# Fitting a minibinder to a guanylate kinase-like domain

A surface rich in arginine and lysine poses a chemical problem: charged groups give up water reluctantly, so a binder that covers them must offer something in return. Our site, on a guanylate kinase-like domain-containing protein from Cytomitobacter, mixes such groups with aromatic rings and methionines. We start from a helical minibinder of 70 residues. All structures and effects here come from computation, not experiment.

Target sequence: MISMKKIVVLVGPSGSGKTSLANALSSKGFYKPVTCTTRCKRHNEKNGIDYFFISEEEFINKKYNQELVDYDYVFGTWYGVERAEFQKNDSNIVMPATFKGVSNLKSHFDNVRSVFLNPPNENVLMERMRERMMCEKLINDRILNIRDEMRNMEKCDYVISTDQDLDASCTDLERILCLKNF

Starting binder: MVKDEAEKAFKRLKEEGASLDRDDFDEMMELFNEAYREAEENGDEKEVEKYESMLRVLLEYFLVYEEYDD

Modelled complex:
Amino acid sequence: MISMKKIVVLVGPSGSGKTSLANALSSKGFYKPVTCTTRCKRHNEKNGIDYFFISEEEFINKKYNQELVDYDYVFGTWYGVERAEFQKNDSNIVMPATFKGVSNLKSHFDNVRSVFLNPPNENVLMERMRERMMCEKLINDRILNIRDEMRNMEKCDYVISTDQDLDASCTDLERILCLKNF
Amino acid sequence: MVKDEAEKAFKRLKEEGASLDRDDFDEMMELFNEAYREAEENGDEKEVEKYESMLRVLLEYFLVYEEYDD
């Protein structure tokens, strides 16, 4: 039986649990690609594990040479993931991405499936923002942005809930991976 | 006092925002919100807009942190 490597891309608004789910799956045998970044390494971070911390010149060279399958520039920092990270081993791959990143990855690979993480309801999200002492005006603006991001749910290949414990979300995702038409 | 601390923290945010960790964000969020609330209580609309702007910048960096690092 030939088992095809699967690339699972987790999409959803900030706070939907994308990174937590990706990390949980990486402890279950998935490979999580290591992103390149031009920001400085924090004391508790390790090069080649948390990120590949590279210079802006190195990043621009990778971008120019088409070595990156997805990248973003935010607040003076580049983030990008190399094609080579997807060829590193035979493990299934899990990574968080933006919805735009899904299109970029699908243009480079045939075996990509997007999974939208459906977050807790708005009341729960608002309570979490209030616990961080965020002002009501910013909370309302953030909720409107989340509503816009929720429109991407119907454009993804699959939807799972993260309004449940992390183990349940992992189980839901593993069921998707067992589908014959992945 | 809280205003002086908030302005110092905002300078740090602009200079180092990409490298802040979770504790930094939590501390700055609390500080900016306190300054915002004091401005509201004093009825100082100019100061309210100032700290609202700081909170928006902080939120933008926090969302990038949450997307990539958290």

Each design swaps binder residues in the baseline, the best design so far.

## Arg22→Tyr

Predicted binding under Arg22→Tyr is preserved. In helix 2, Arg22 sits near a like charge, the target's Arg132; tyrosine instead packs against that residue and hydrogen-bonds to it. The friendlier pairing brings no clear gain, so the baseline stays.

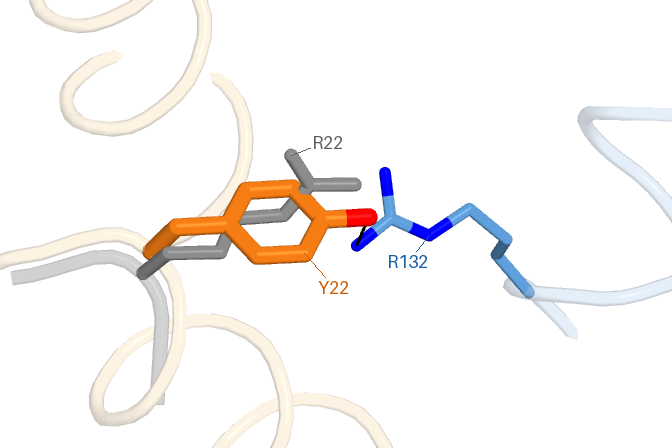
Arg22→Tyr beside the target's Arg132, with the old side chain gray, the new one orange and target residues blue. Here and below, any dashes link polar atoms that lie close in one sampled model; the text follows the consensus of the predictions, so the two can differ.

## Leu20→Asn and Arg56→Gln

Here we examine Leu20→Asn with Arg56→Gln. Predicted binding is greatly diminished, and the binder has no reliable placement. In the baseline, loop residue Leu20 makes a backbone hydrogen bond to the target's Arg42, while Arg56 in helix 3 forms a salt bridge with the target's Asp141. Glutamine cannot supply that charge, but either swap could be responsible.

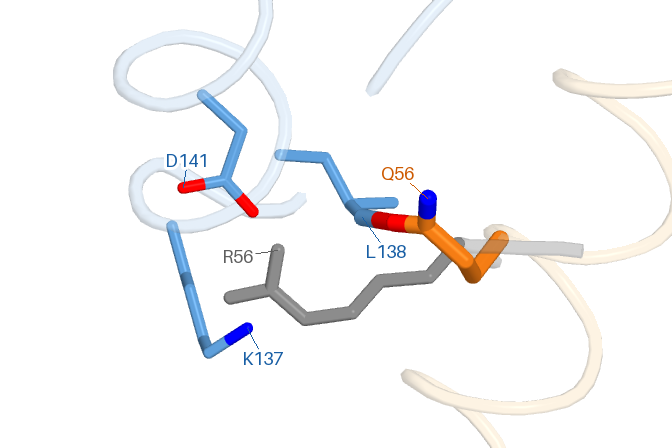
Arg56→Gln with the target's Lys137, Leu138 and Asp141.

## Leu63→Lys and Asp70→Asn

With Leu63→Lys and Asp70→Asn, predicted affinity holds. Position 63 stops packing against the target's Arg142, and the binder's last residue loses its hydrogen bond to the backbone of the target's Thr19. Neither contact seems essential, and the baseline stands.

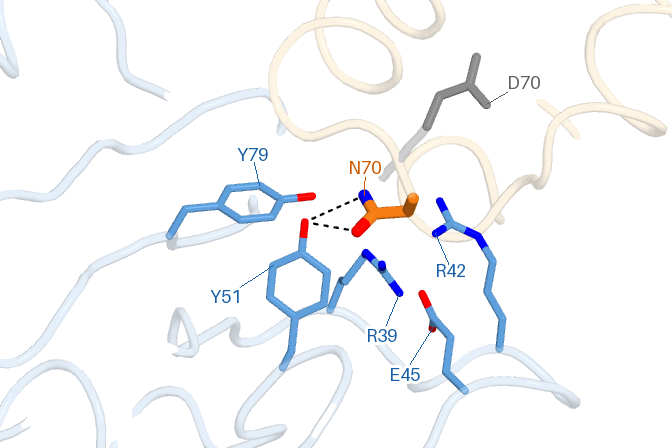
Asp70→Asn with the target's Arg39, Arg42, Glu45, Tyr51 and Tyr79.

## Met29→Ser

For Met29→Ser, modelled binding is about level. Methionine in helix 2 lies against the target's Arg132, whereas the small serine hydrogen-bonds to that residue's backbone. One contact may compensate for the other. Met29 stays.

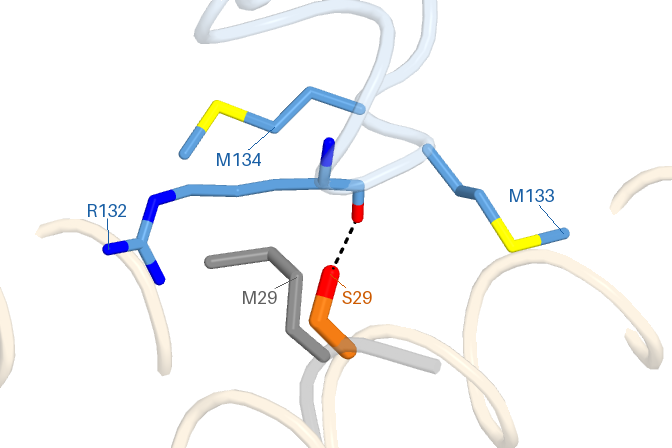
Met29→Ser near the target's Arg132, Met133 and Met134.

## Asp21→Leu and Glu30→Ile

Predicted binding under Asp21→Leu and Glu30→Ile is impaired, and the binding pose becomes uncertain. Loop residue Asp21 only grazes the target's Arg42, and Glu30 in helix 2 has no lasting partner, so contacts explain little. Losing two acids may matter near so positive a surface.

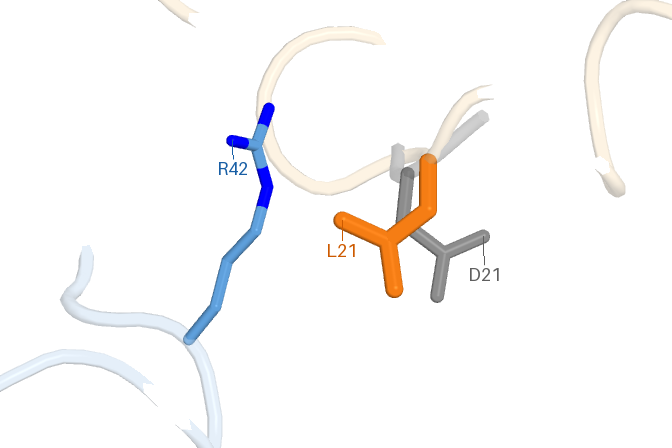
Asp21→Leu near the target's Arg42.

## Ser19→Asp and Arg22→Asp

Here the swaps are Ser19→Asp and Arg22→Asp, and predicted binding is diminished. The binder's Asp19 keeps the backbone hydrogen bond to the target's Arg42, but neighboring Ala18 loses its own. Asp22 hardly reaches the target's Arg132. Neither new acid finds a salt bridge.

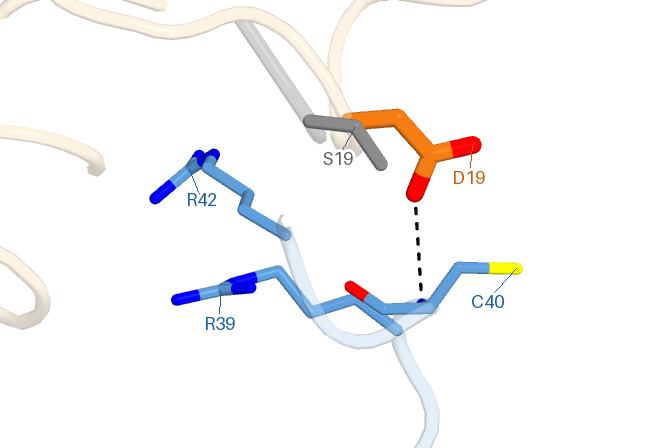
Ser19→Asp with the target's Arg39, Cys40 and Arg42.

## Asp70→Gln

As a result of Asp70→Gln, predicted affinity increases. The longer, neutral side chain packs against the target's Thr19, replacing a backbone hydrogen bond. Reach may matter, since the shorter asparagine found no stable contact. Elsewhere, the binder's Met29 picks up the target's Met133. This becomes the baseline.

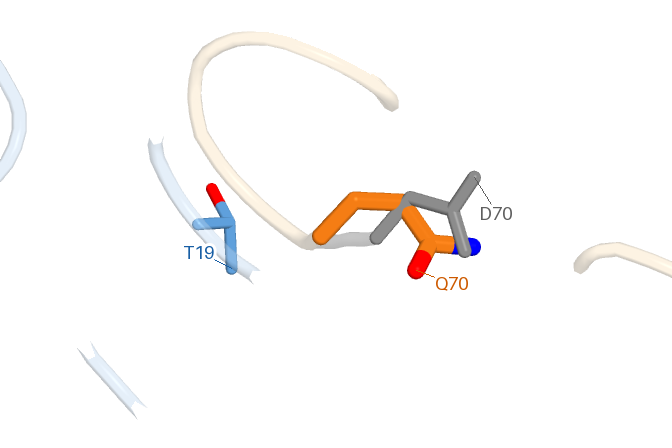
Asp70→Gln beside the target's Thr19.

## Ser19→Thr

For Ser19→Thr, modelled binding holds. Threonine in helix 1 retains the backbone hydrogen bond to the target's Arg42 and adds packing against the target's Cys40, without clear benefit. Ser19 stays.

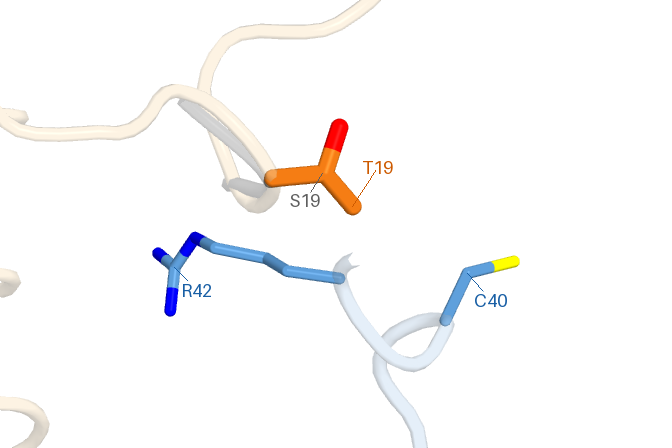
Ser19→Thr with the target's Cys40 and Arg42.

## Leu20→Lys and Glu67→Asn

Predicted binding under Leu20→Lys and Glu67→Asn is severely impaired. Near the end of helix 3, a salt bridge to the target's Lys18 becomes a hydrogen bond. Lys20 lies against the target's Asp50, the binder shifts, and positions 19 and 20 both let go of the target's Arg42. Either disruption could explain the drop.

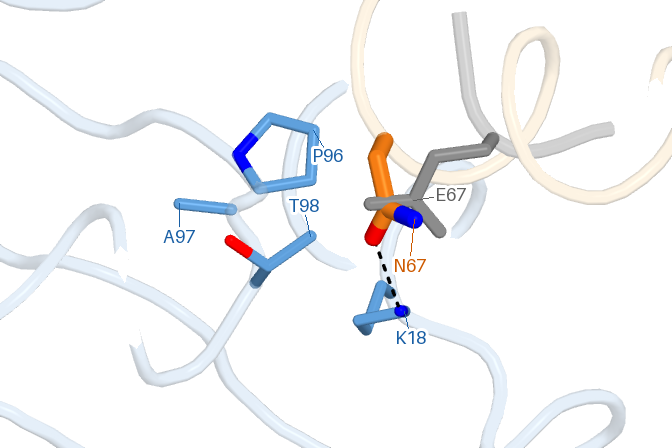
Glu67→Asn with the target's Lys18, Pro96, Ala97 and Thr98.

## Glu67→Ser and Asp69→Ile

Here we examine Glu67→Ser with Asp69→Ile, which diminish predicted binding. Serine gives up the salt bridge to the target's Lys18. Isoleucine gives up those to the target's Arg39 and Arg42, plus a hydrogen bond to its Tyr51. Stripping these basic residues of their acidic partners is the likely cost.

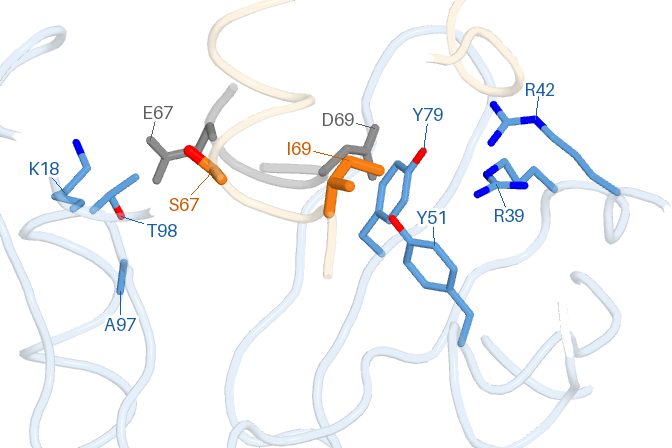
Glu67→Ser and Asp69→Ile with target residues including Lys18, Arg39, Arg42 and Tyr51.

## Leu20→Trp and Arg56→Tyr

As a result of Leu20→Trp and Arg56→Tyr, predicted affinity decreases. Trp20 keeps the backbone hydrogen bond to the target's Arg42, but Tyr56 loses the salt bridge to the target's Asp141 and only brushes its Leu138. The missing charge is a plausible cause, though the bulky tryptophan may contribute.

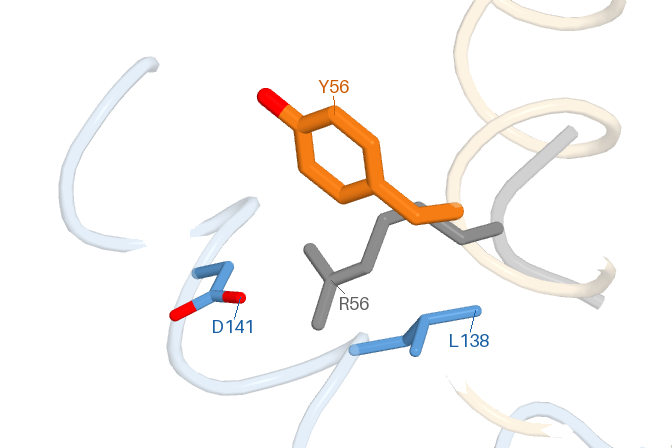
Arg56→Tyr near the target's Leu138 and Asp141.

## Phe10→Tyr and Phe62→Glu

For Phe10→Tyr with Phe62→Glu, modelled binding improves. Position 10 in helix 1 has no persistent target contact either way. In helix 3, a ring resting on the target's Arg132 gives way to a carboxylate that forms a salt bridge with it. That pairing is an attractive explanation, though it is not tested alone. Both swaps join the baseline.

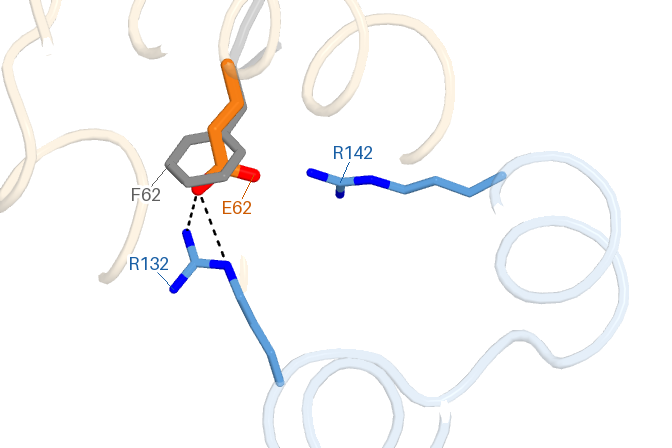
Phe62→Glu with the target's Arg132 and Arg142.

## Val64→Met and Glu66→Gln

Predicted binding under Val64→Met and Glu66→Gln is preserved. Methionine covers the same hydrophobic target residues as valine, Val74 and Phe75, while Gln66 loses a hydrogen bond to the target's Ser14. Helix 3 tolerates the pair, but the baseline is unchanged.

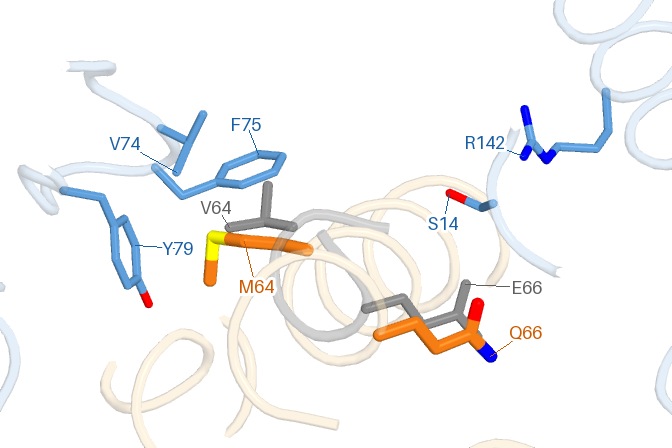
Val64→Met and Glu66→Gln with target residues including Ser14, Val74 and Phe75.

## Ala18→Arg and Leu59→Ile

Here the swaps are Ala18→Arg and Leu59→Ile, and predicted binding is enhanced. From helix 1, arginine keeps the backbone hydrogen bond to the target's Arg42 and reaches further, packing on its Phe75 and hydrogen-bonding to its Tyr79. These contacts may outweigh repulsion from the target's Arg39 and Arg42. Ile59 in helix 3 touches the target's Met133 and Leu138, as leucine does. Both swaps carry forward.

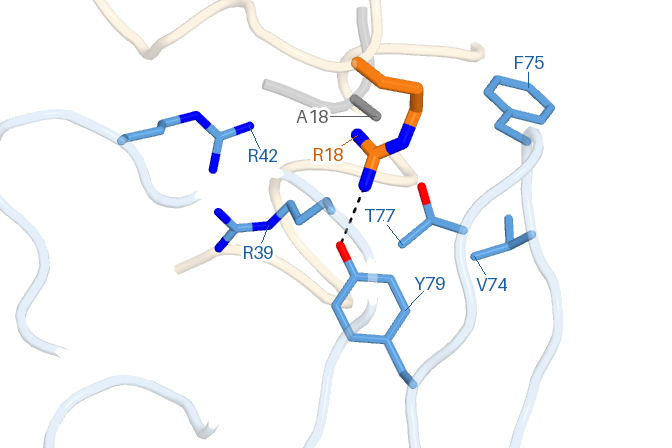
Ala18→Arg with target residues including Arg39, Arg42, Phe75 and Tyr79.

## Leu63→Asp

With Leu63→Asp, predicted affinity holds. Packing against the target's Arg142 turns into a salt bridge, but binder residues 52, 55 and 59 lose touch with the target's Leu138. Gain and loss may cancel. Leu63 stays.

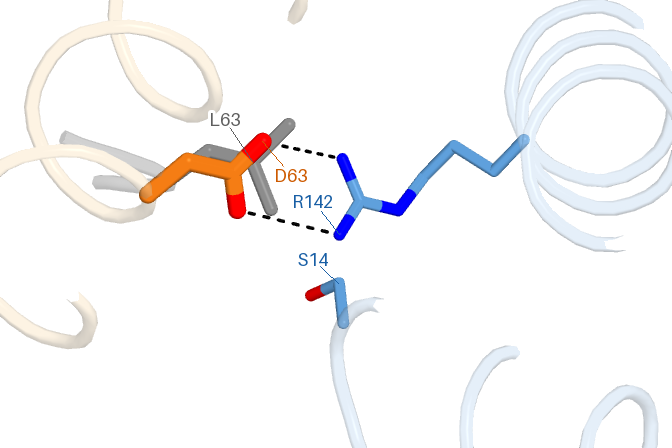
Leu63→Asp with the target's Ser14 and Arg142.

## Ile59→Leu

For the reversal Ile59→Leu, modelled binding is essentially unchanged. Both isomers pack against the target's Met133 and Leu138, which suggests that the binder's Arg18 drives the earlier paired gain. Ile59 stays.

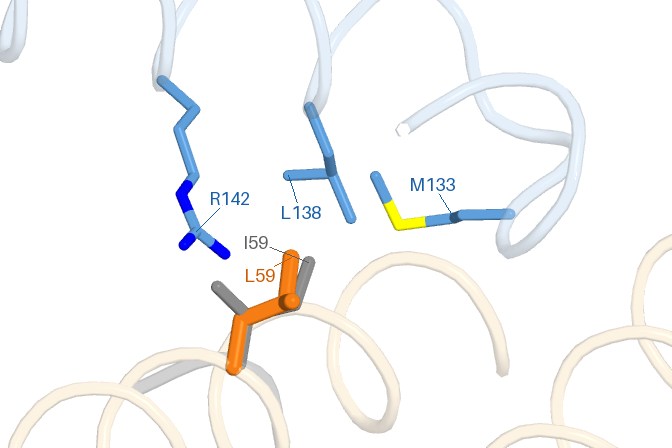
Ile59→Leu with the target's Met133, Leu138 and Arg142.

## The resulting binder

The best design carries Phe10→Tyr, Ala18→Arg, Leu59→Ile, Phe62→Glu and Asp70→Gln. It is predicted to bind far better than the start, with a confidently modelled interface.

Final binder: MVKDEAEKAYKRLKEEGRSLDRDDFDEMMELFNEAYREAEENGDEKEVEKYESMLRVLIEYELVYEEYDQ

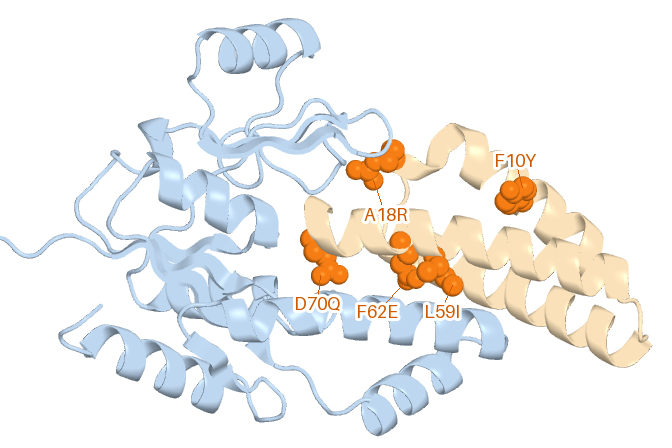
The final complex, with the target pale blue, the binder pale orange and side chains that differ from the start as orange spheres.

## What this target wants

The predictions favor well-placed charges along helix 3: the binder's Glu62, Glu67 and Asp69 face the target's Arg132, Lys18 and Arg39/Arg42, respectively, and its Arg56 faces the target's Asp141. That evidence comes from paired swaps, so individual contributions remain uncertain.

They also favor long side chains at the binder's Arg18, which reaches the target's Phe75 and Tyr79, and Gln70, which reaches the target's Thr19. Hydrophobic residues at binder positions 59 and 64 cover the target's Met133/Leu138 and Val74/Phe75, with some freedom of shape. Positions 29 and 63 accept polar replacements.

The predictions argue against removing the established salt bridges or disturbing the backbone grip of binder residues 18–20 on the target's Arg42; every design replacing Leu20 fares worse, though always alongside another swap. Adding acids simply because the target is basic is no shortcut: even a new salt bridge may bring no predicted gain when packing is lost elsewhere.